# A minibinder for a tryptophan-bearing surface of an esterase

A tryptophan on a helix near the end of the chain marks this site on an esterase from Pseudomonadota. Beside it lie a strand, further helices and several loops.

Target sequence: MSDSIIIQQPAQAAQQLLVLHHGVGASAQHLSPLGQHLAVQFPNAFIVSVHAPYAADVGSGAQWFSGQGITEENLPARVAEVMPAFIHNLRYWQQSSGVAASATAMVGFSQGAIMALEAAQAQAGLAGRIVALSGRYAQLPTHAPEKTTLHFIHGKADPVIHYGHCVSAAERLVGLGGDVTADVIPFLGHEITAEVMDLVVERLTGHIPKHRWEEVLKAAPQ

Starting minibinder, 86 residues: MSYREKIIEEAKREARAALKRMRGKPDGGDEIVVSFPATDDDPALYIRIISEGPDRVRVGIYPADNIDPDDYIKELILTSDDEEER

In silico complex, binder last:
Amino acid sequence: MSDSIIIQQPAQAAQQLLVLHHGVGASAQHLSPLGQHLAVQFPNAFIVSVHAPYAADVGSGAQWFSGQGITEENLPARVAEVMPAFIHNLRYWQQSSGVAASATAMVGFSQGAIMALEAAQAQAGLAGRIVALSGRYAQLPTHAPEKTTLHFIHGKADPVIHYGHCVSAAERLVGLGGDVTADVIPFLGHEITAEVMDLVVERLTGHIPKHRWEEVLKAAPQ
Amino acid sequence: MSYREKIIEEAKREARAALKRMRGKPDGGDEIVVSFPATDDDPALYIRIISEGPDRVRVGIYPADNIDPDDYIKELILTSDDEEER
Repeated sequence: MSDSIIIQQPAQAAQQLLVLHHGVGASAQHLSPLGQHLAVQFPNAFIVSVHAPYAADVGSGAQWFSGQGITEENLPARVAEVMPAFIHNLRYWQQSSGVAASATAMVGFSQGAIMALEAAQAQAGLAGRIVALSGRYAQLPTHAPEKTTLHFIHGKADPVIHYGHCVSAAERLVGLGGDVTADVIPFLGHEITAEVMDLVVERLTGHIPKHRWEEVLKAAPQ
Repeated sequence: MSYREKIIEEAKREARAALKRMRGKPDGGDEIVVSFPATDDDPALYIRIISEGPDRVRVGIYPADNIDPDDYIKELILTSDDEEER
């Protein structure tokens, strides 16, 4: 909590809440460039980069859950163990900013993306947007979160989390009726580049969420 | 504008954005998926956009339950100069 960074707090009541979640072995500071980029584009947003609560297994950084001894089979349980604290922290920032879930975006990189994606599976009504950067599900989703738009951005050259996880997640969510975009970028590794940051802004500003799309169609005169 | 017409319009917007991002790159390879919800009258659809080089983008429109890229409802091919519909 104390190591989290408030990148932007608007002078007036915040119109959006953007909550950033770093990858394993990093810190809240790692996502400051992304947060600053978003601050330019969303001047009325409350933007916070959350510091993960546990010391990394190796090195001086932080993590959301330990990767030690992790397998495909135990990953979901590992994530489930830390999920109550993760959701509690999100609710804290919603309360602190005064911003409702519908105007909240969870943005995660790598392990932070896993947490954001799985949080929406575990509990309804957490966010209106999830931006998953170089991430994956612990297990493919069983339902599409209501009133939640998911944006996946993934490098085709990612040697850490294969882009196939992004493709599989998007295909599953589409089949479940989800509101999703997925961008697979050639030559991009496990990283957040300027191009990725621009694409995050494009997805958050340019994409019409599913529930708004339905309203637009119903309002059409004939 | 019908639902399908709005999806085609969105597909063209995404394709033009992809063309713009490809400027200065030697080859394509971007892959984009965008979903569209079912309505009372229309099934859920998605679009899949694949860049095929610095100046060419292929767009397929599919039923939500179909992942076969060759089994599209509609296909568009866009370049910086023109559009082609199939």

All structures and outcomes here are predictions from a model, and none has been checked by experiment. Each round compares a variant with the best design so far, and substitutions carry forward only where stated. Residues numbered up to 86 are the binder's, and all higher numbers are the target's.

## The binder's first strand and loops

Round 1. Binder Val33 makes a backbone hydrogen bond with target Ala182, while Ser35 bonds to the backbone of Gly178 and Val180. What do V33L and S35I do to this strand?

Prediction: The pair is strongly disfavored by the calculation, which finds no reliable placement for the binder. Isoleucine lacks serine's hydroxyl, so lost hydrogen bonding is a plausible cause, though either substitution could contribute.

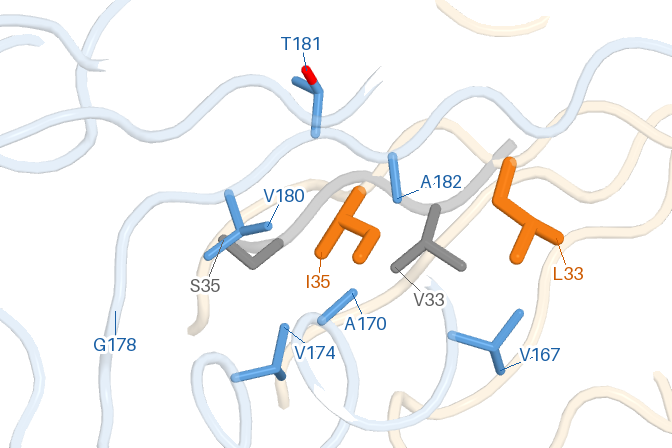
V33L and S35I near target Gly178, Val180 and Ala182, with old side chains gray, new ones orange and target residues blue. These views use one predicted model apiece and draw its polar contacts as dashes; the text goes by what most predictions agree on, which may be fewer bonds.

Round 2. Ser35 bonds to the target backbone, and binder Ala64, in a loop, only grazes Val174 and Gly175. How do S35Y and A64W fare?

Prediction: This variant is far less likely to bind, by the model. Its position on the target is uncertain, perhaps because one or both large rings lack room.

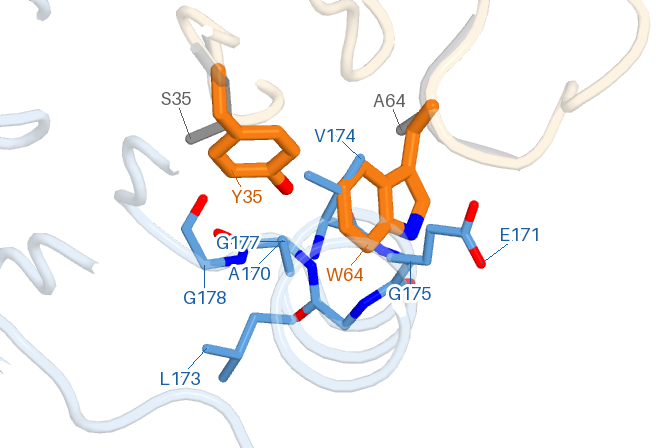
S35Y and A64W laid onto the earlier design's pose, near target Val174, Gly175 and Gly178.

Round 3. Arg13, on the binder's first helix, forms a salt bridge with target Glu202 but lies near the like-charged Arg203. Loop residue Pro37 rests against Lys210 and Trp213. What follows from R13T with P37Y?

Prediction: Together they are predicted to be very harmful, leaving no well-defined complex. Losing the salt bridge, the proline's fit, or both could be responsible.

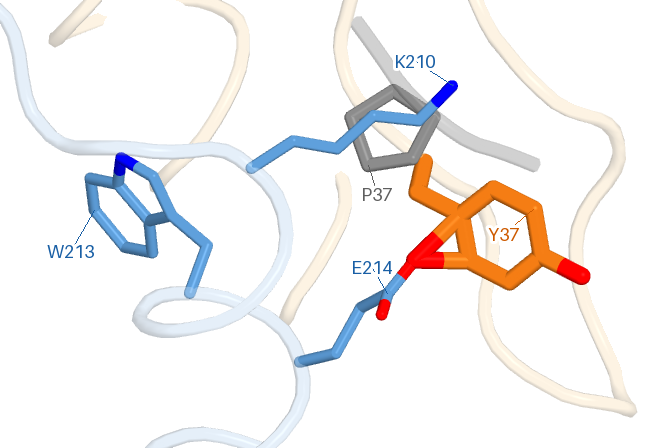
P37Y beside target Lys210, Trp213 and Glu214.

Round 4. What if P37K alone replaces the proline that lies against target Lys210 and Trp213?

Prediction: The result is far inferior by the score, and the binder cannot be placed with confidence. Lysine probably gives up the ring's rigidity and compact fit while bringing positive charge toward Lys210.

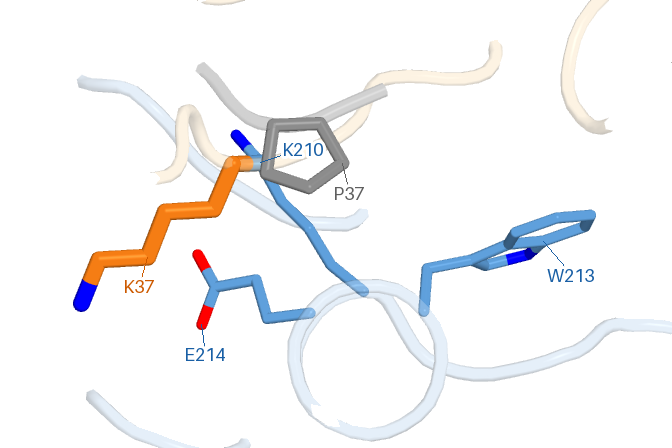
P37K beside target Lys210, Trp213 and Glu214.

Round 5. Arg86, at the binder's C-terminus, has no lasting contact with the target. What does the charge reversal R86E do?

Prediction: The calculation disfavors it, and the binding arrangement becomes uncertain. The contacts do not explain why.

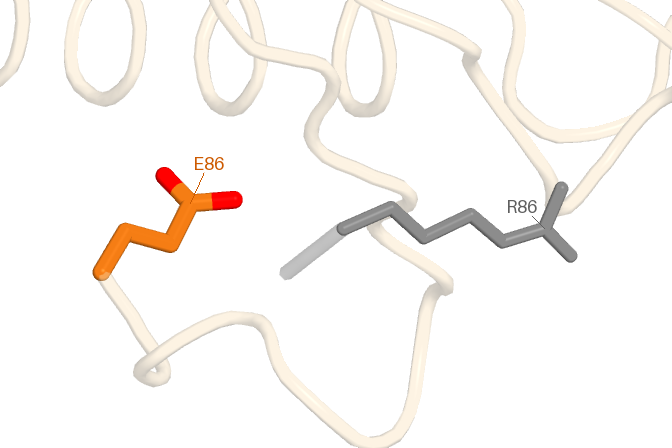
R86E laid onto the earlier design's pose, with no target residue close enough to draw.

Round 6. Binder Arg13 pairs with target Glu202, and strand residue Glu31 shares a backbone hydrogen bond with Val184. How does R13Q with E31S compare?

Prediction: By the model, binding is much less likely, and no dependable pose emerges. Both variants that replace Arg13 forfeit its salt bridge, which may matter, but neither changes that position alone.

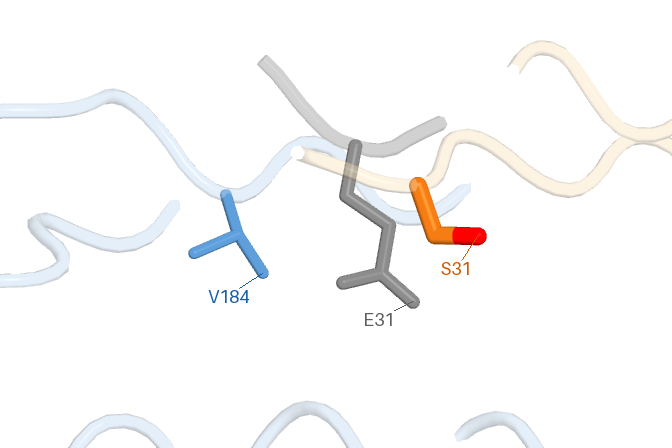
E31S beside target Val184.

## The aromatic contacts around Trp213

Round 7. Tyr3, early in the binder's first helix, lies against target Trp213 and Leu217. What happens with Y3R?

Prediction: The substitution is predicted to be very harmful. The model no longer settles on a complex, suggesting that a flexible, charged arginine cannot reproduce tyrosine's fit on this nonpolar patch.

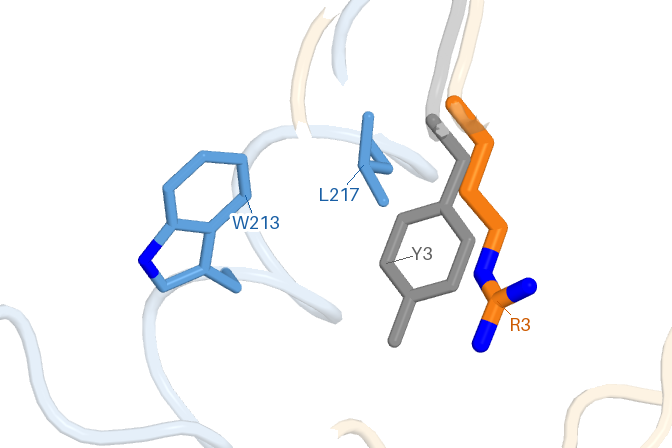
Y3R beside target Trp213 and Leu217.

Round 8. Phe36, on the binder's first strand, also touches target Trp213. What is the effect of F36L?

Prediction: It is strongly disfavored by the calculation, with no trustworthy placement. Leucine is still hydrophobic, so the size or flat face of the phenyl ring probably matters here.

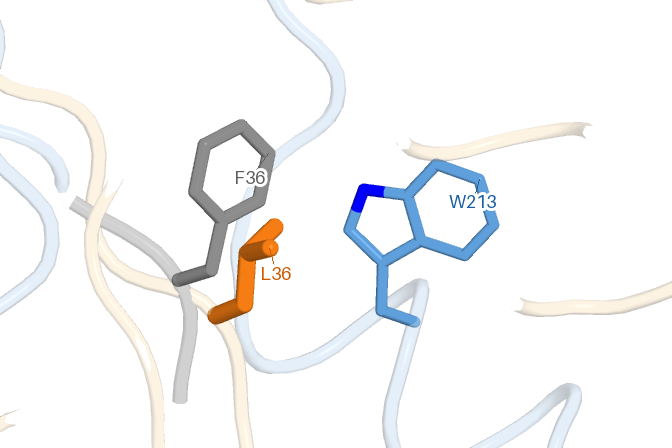
F36L beside target Trp213.

## The strand pairing and its surroundings

Round 9. Binder Val33 pairs backbone to backbone with target Ala182. How does V33I compare with the starting design, still the best so far?

Prediction: It is predicted to be helpful and is carried forward. Ile33 keeps the hydrogen bond and also reaches Ala170 on a target helix. Isoleucine shares valine's strand-friendly branching, and its extra carbon probably fills a small gap.

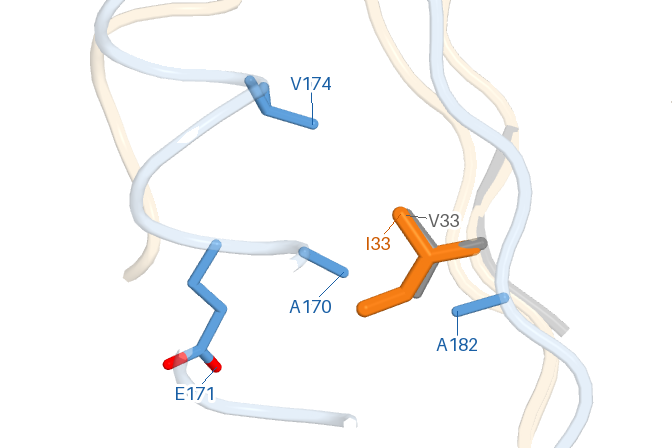
V33I among target Ala170, Glu171, Val174 and Ala182.

Round 10. The neighboring Val34 sits against target Thr181. What does V34I do?

Prediction: The substitution is predicted to be harmless, ranking about level, and is not kept. Ile34 still touches Thr181, while binder Glu14 comes near the like-charged Glu202. The added carbon seems to find no new partner.

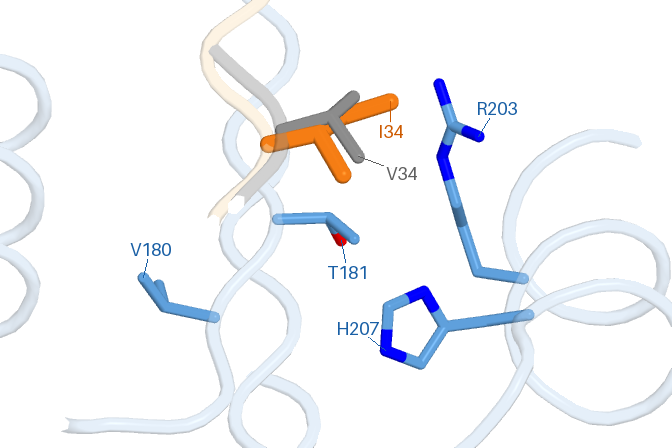
V34I near target Val180, Thr181, Arg203 and His207.

Round 11. Ser35 hydrogen-bonds to the backbone of target Gly178 and Val180. What does S35Y do on its own?

Prediction: The variant is far inferior by the score and has no convincing pose. Taken with the earlier variants here, this suggests a need for a small side chain with its hydroxyl close to the backbone. Tyrosine holds its hydroxyl much farther out.

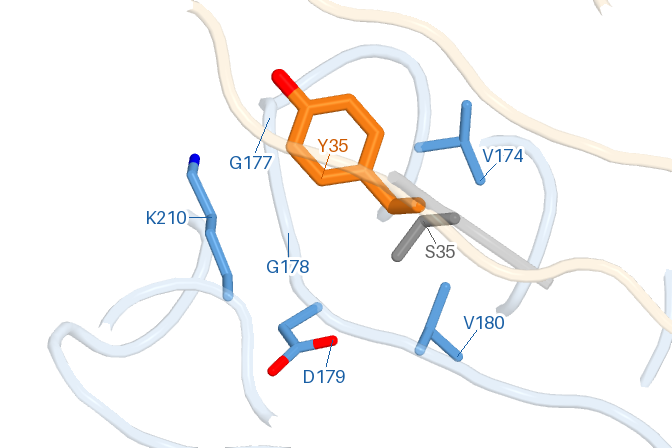
S35Y near target Gly178, Asp179, Val180 and Lys210.

Round 12. Binder Arg21, on the first helix, brushes target Asp183 and Glu195, and Ala64 lightly touches Val174 and Gly175. What comes of R21N with A64V?

Prediction: The pair is disfavored by the calculation. Val64 settles against Val174, while Asn21 keeps only a faint contact with Glu195. Arginine's reach may be missed, but the two effects cannot be separated.

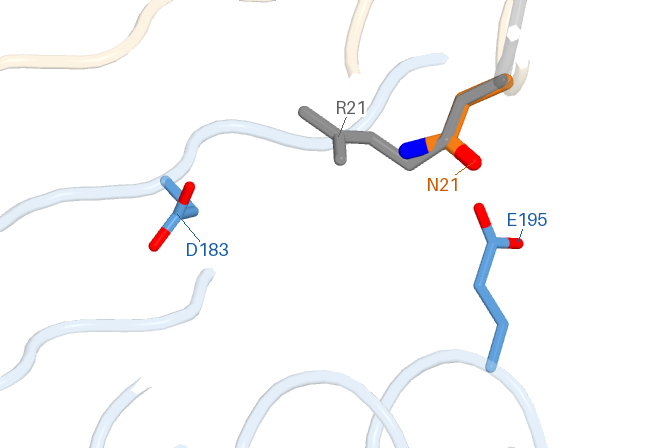
R21N near target Asp183 and Glu195.

## The binder helix facing Trp213

Round 13. Glu10, on the binder's first helix, makes no consistent contact with the target. What does E10I change?

Prediction: The design is far more likely to bind, by the model, and E10I joins V33I in the best design so far. Ile10 packs against target Trp213, probably extending the nonpolar cover of the ring in a way that a carboxylate could not. Elsewhere, binder Arg21 gains contact with Ile185 and Pro186, and Asp27 with Lys156, while Pro26 and Glu31 lose their packing against Phe187 and Val184, respectively.

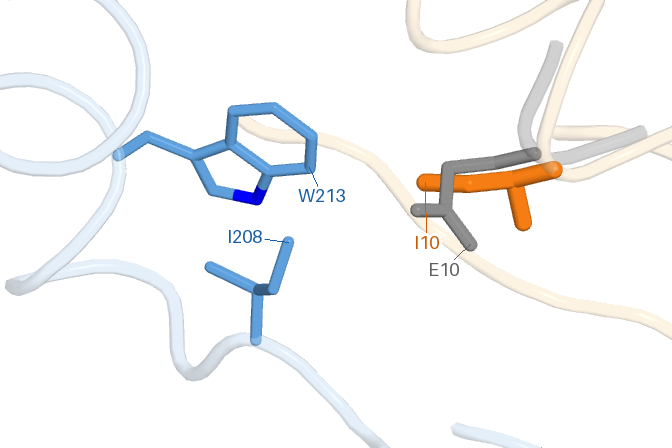
E10I beside target Ile208 and Trp213.

Round 14. Tyr3 rests on target Trp213 and Leu217. What happens when Y3F removes its hydroxyl?

Prediction: The calculation strongly disfavors the change. Phe3 touches the same two residues, so the local contacts do not explain the drop. Farther away, binder Arg21 loses its packing and a salt bridge with Asp183, while Pro26, Gly29 and Asp30 gain contacts. An aromatic ring alone appears insufficient at position 3.

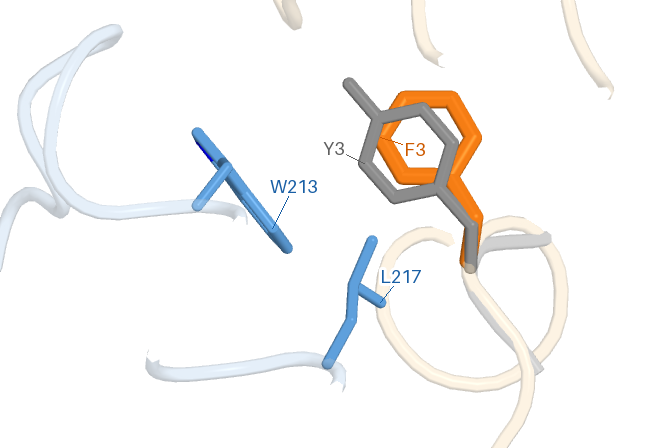
Y3F beside target Trp213 and Leu217.

Round 15. Binder Lys6 leans on target Trp213 from the helix, and loop residue Asp30 now touches Val167. How do K6I and D30L fare?

Prediction: The pair is superior by the score, and both enter the best design so far. Ile6 keeps the Trp213 contact, and Leu30 lies against Pro186. Binder Pro26 regains Phe187, Gly29 makes a backbone hydrogen bond to Lys156 and Glu31 meets Val167, though Arg21 loses its Asp183 salt bridge. Nonpolar side chains plausibly suit these nonpolar partners better than charged ones, but neither substitution can be credited alone.

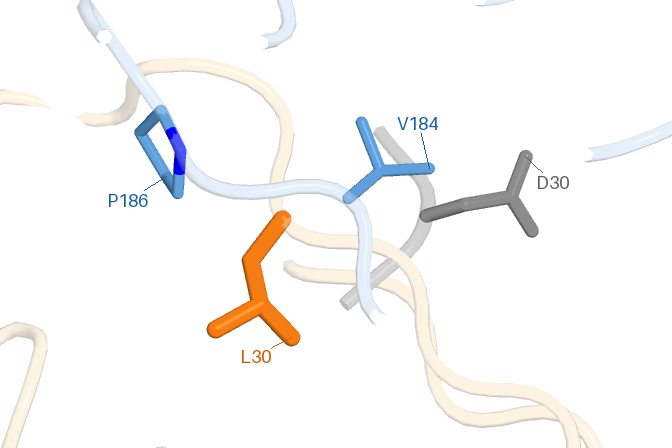
D30L near target Val184 and Pro186, with the old binder laid onto the new pose.

## The rim of the interface

Round 16. Pro37 contacts target Lys210 and Trp213, while Arg48, on the binder's second strand, lies against Glu171 in a salt bridge. What do P37A and R48E do?

Prediction: Together they are predicted to be harmful. Ala37 retains Lys210 but loses Trp213, and both Glu48 and binder Glu31 sit near the negative Glu171. Reduced packing and charge repulsion could each contribute.

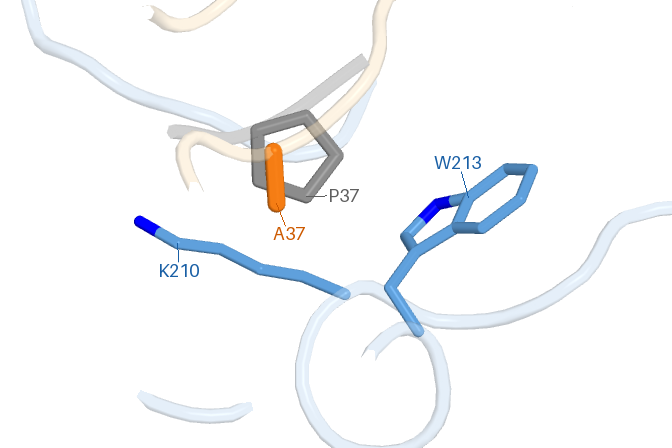
P37A beside target Lys210 and Trp213.

Round 17. Glu14, on the binder's first helix, forms a salt bridge with target Arg203. What is the effect of E14P?

Prediction: The calculation neither favors nor disfavors it, and it is not carried forward. Pro14 has no steady partner, while binder Ile32 picks up Asp183 and Ile67 picks up Glu171. Proline usually strains a helix, so these contacts may offset a cost, or the salt bridge may simply contribute little.

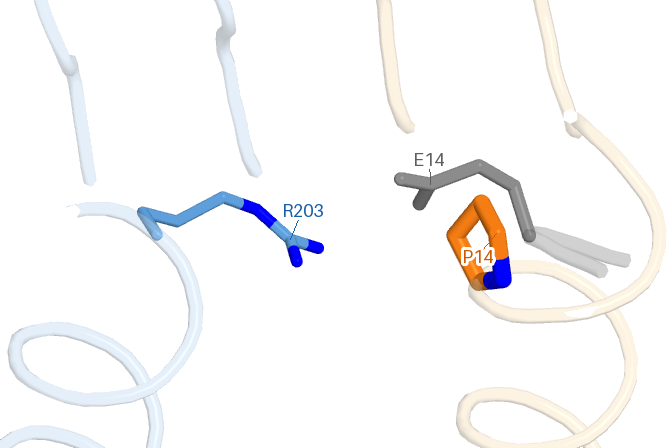
E14P near target Arg203.

Round 18. Binder Arg21 now skims target Asp183, Glu195 and Leu199, and loop residue Pro26 rests on Phe187. What follows from R21L with P26A?

Prediction: This variant is less likely to bind, by the model. Leu21 reaches Ile185 and binder Met22 meets Pro186, but Ala26 has no stable contact and Ile33 loses Ala170. The lost packing may outweigh the gains, with neither substitution singled out.

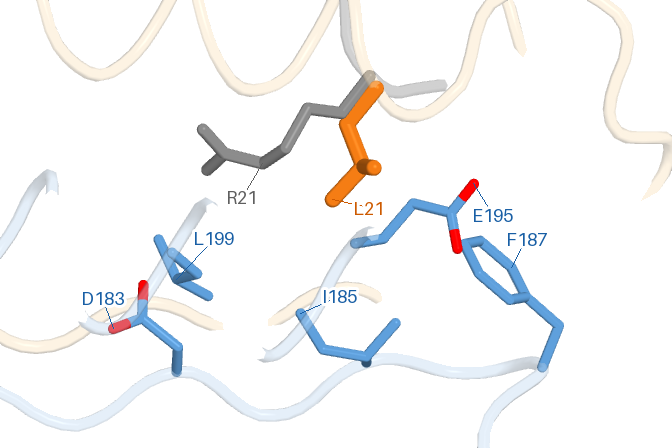
R21L among target Asp183, Ile185, Phe187, Glu195 and Leu199.

## The whole interface

The best design overall is the round 15 variant, carrying K6I, E10I, D30L and V33I. It is far superior to the start by the score, and its interface is predicted with confidence.

Final sequence: MSYREIIIEIAKREARAALKRMRGKPDGGLEIIVSFPATDDDPALYIRIISEGPDRVRVGIYPADNIDPDDYIKELILTSDDEEER

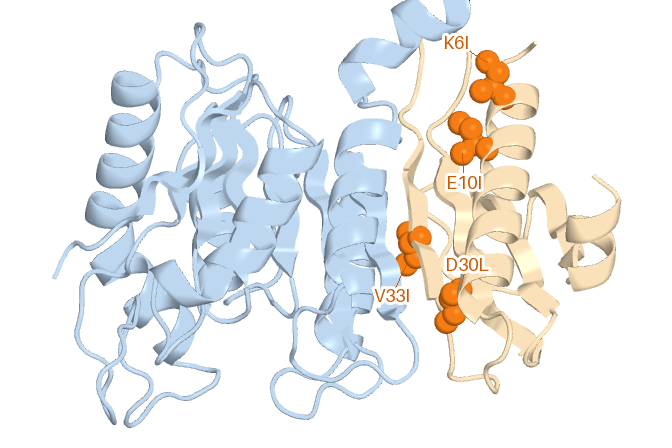
The final complex, with the target pale blue, the binder pale orange and the side chains changed by K6I, E10I, D30L and V33I as orange spheres.

The predictions favor a binder that surrounds target Trp213 with largely nonpolar side chains: Tyr3, Ile6 and Ile10 from the helix, Phe36 from the strand and Pro37 from the following loop. Isoleucine at 10 gives the clearest single gain. Tyrosine at 3, phenylalanine at 36 and proline at 37 are preferred over every replacement tried, even conservative ones at 3 and 36.

They also favor a strand whose backbone pairs with target Val184, Ala182 and Val180 through binder positions 31, 33 and 35. Position 33 suits isoleucine, 34 accepts valine or isoleucine, and 35 calls for a small, hydrogen-bonding serine. At the rim, the favored design sets Pro26 on Phe187, Leu30 on Pro186 and a positive Arg48 beside Glu171, although the evidence for each comes from paired substitutions. The Glu14 salt bridge appears dispensable.

By these predictions, the things to avoid are bulk at 35, positive charge at 3 or 37, smaller side chains in place of the aromatics against Trp213, charge reversal at 86 and, more tentatively, a negative charge facing Glu171.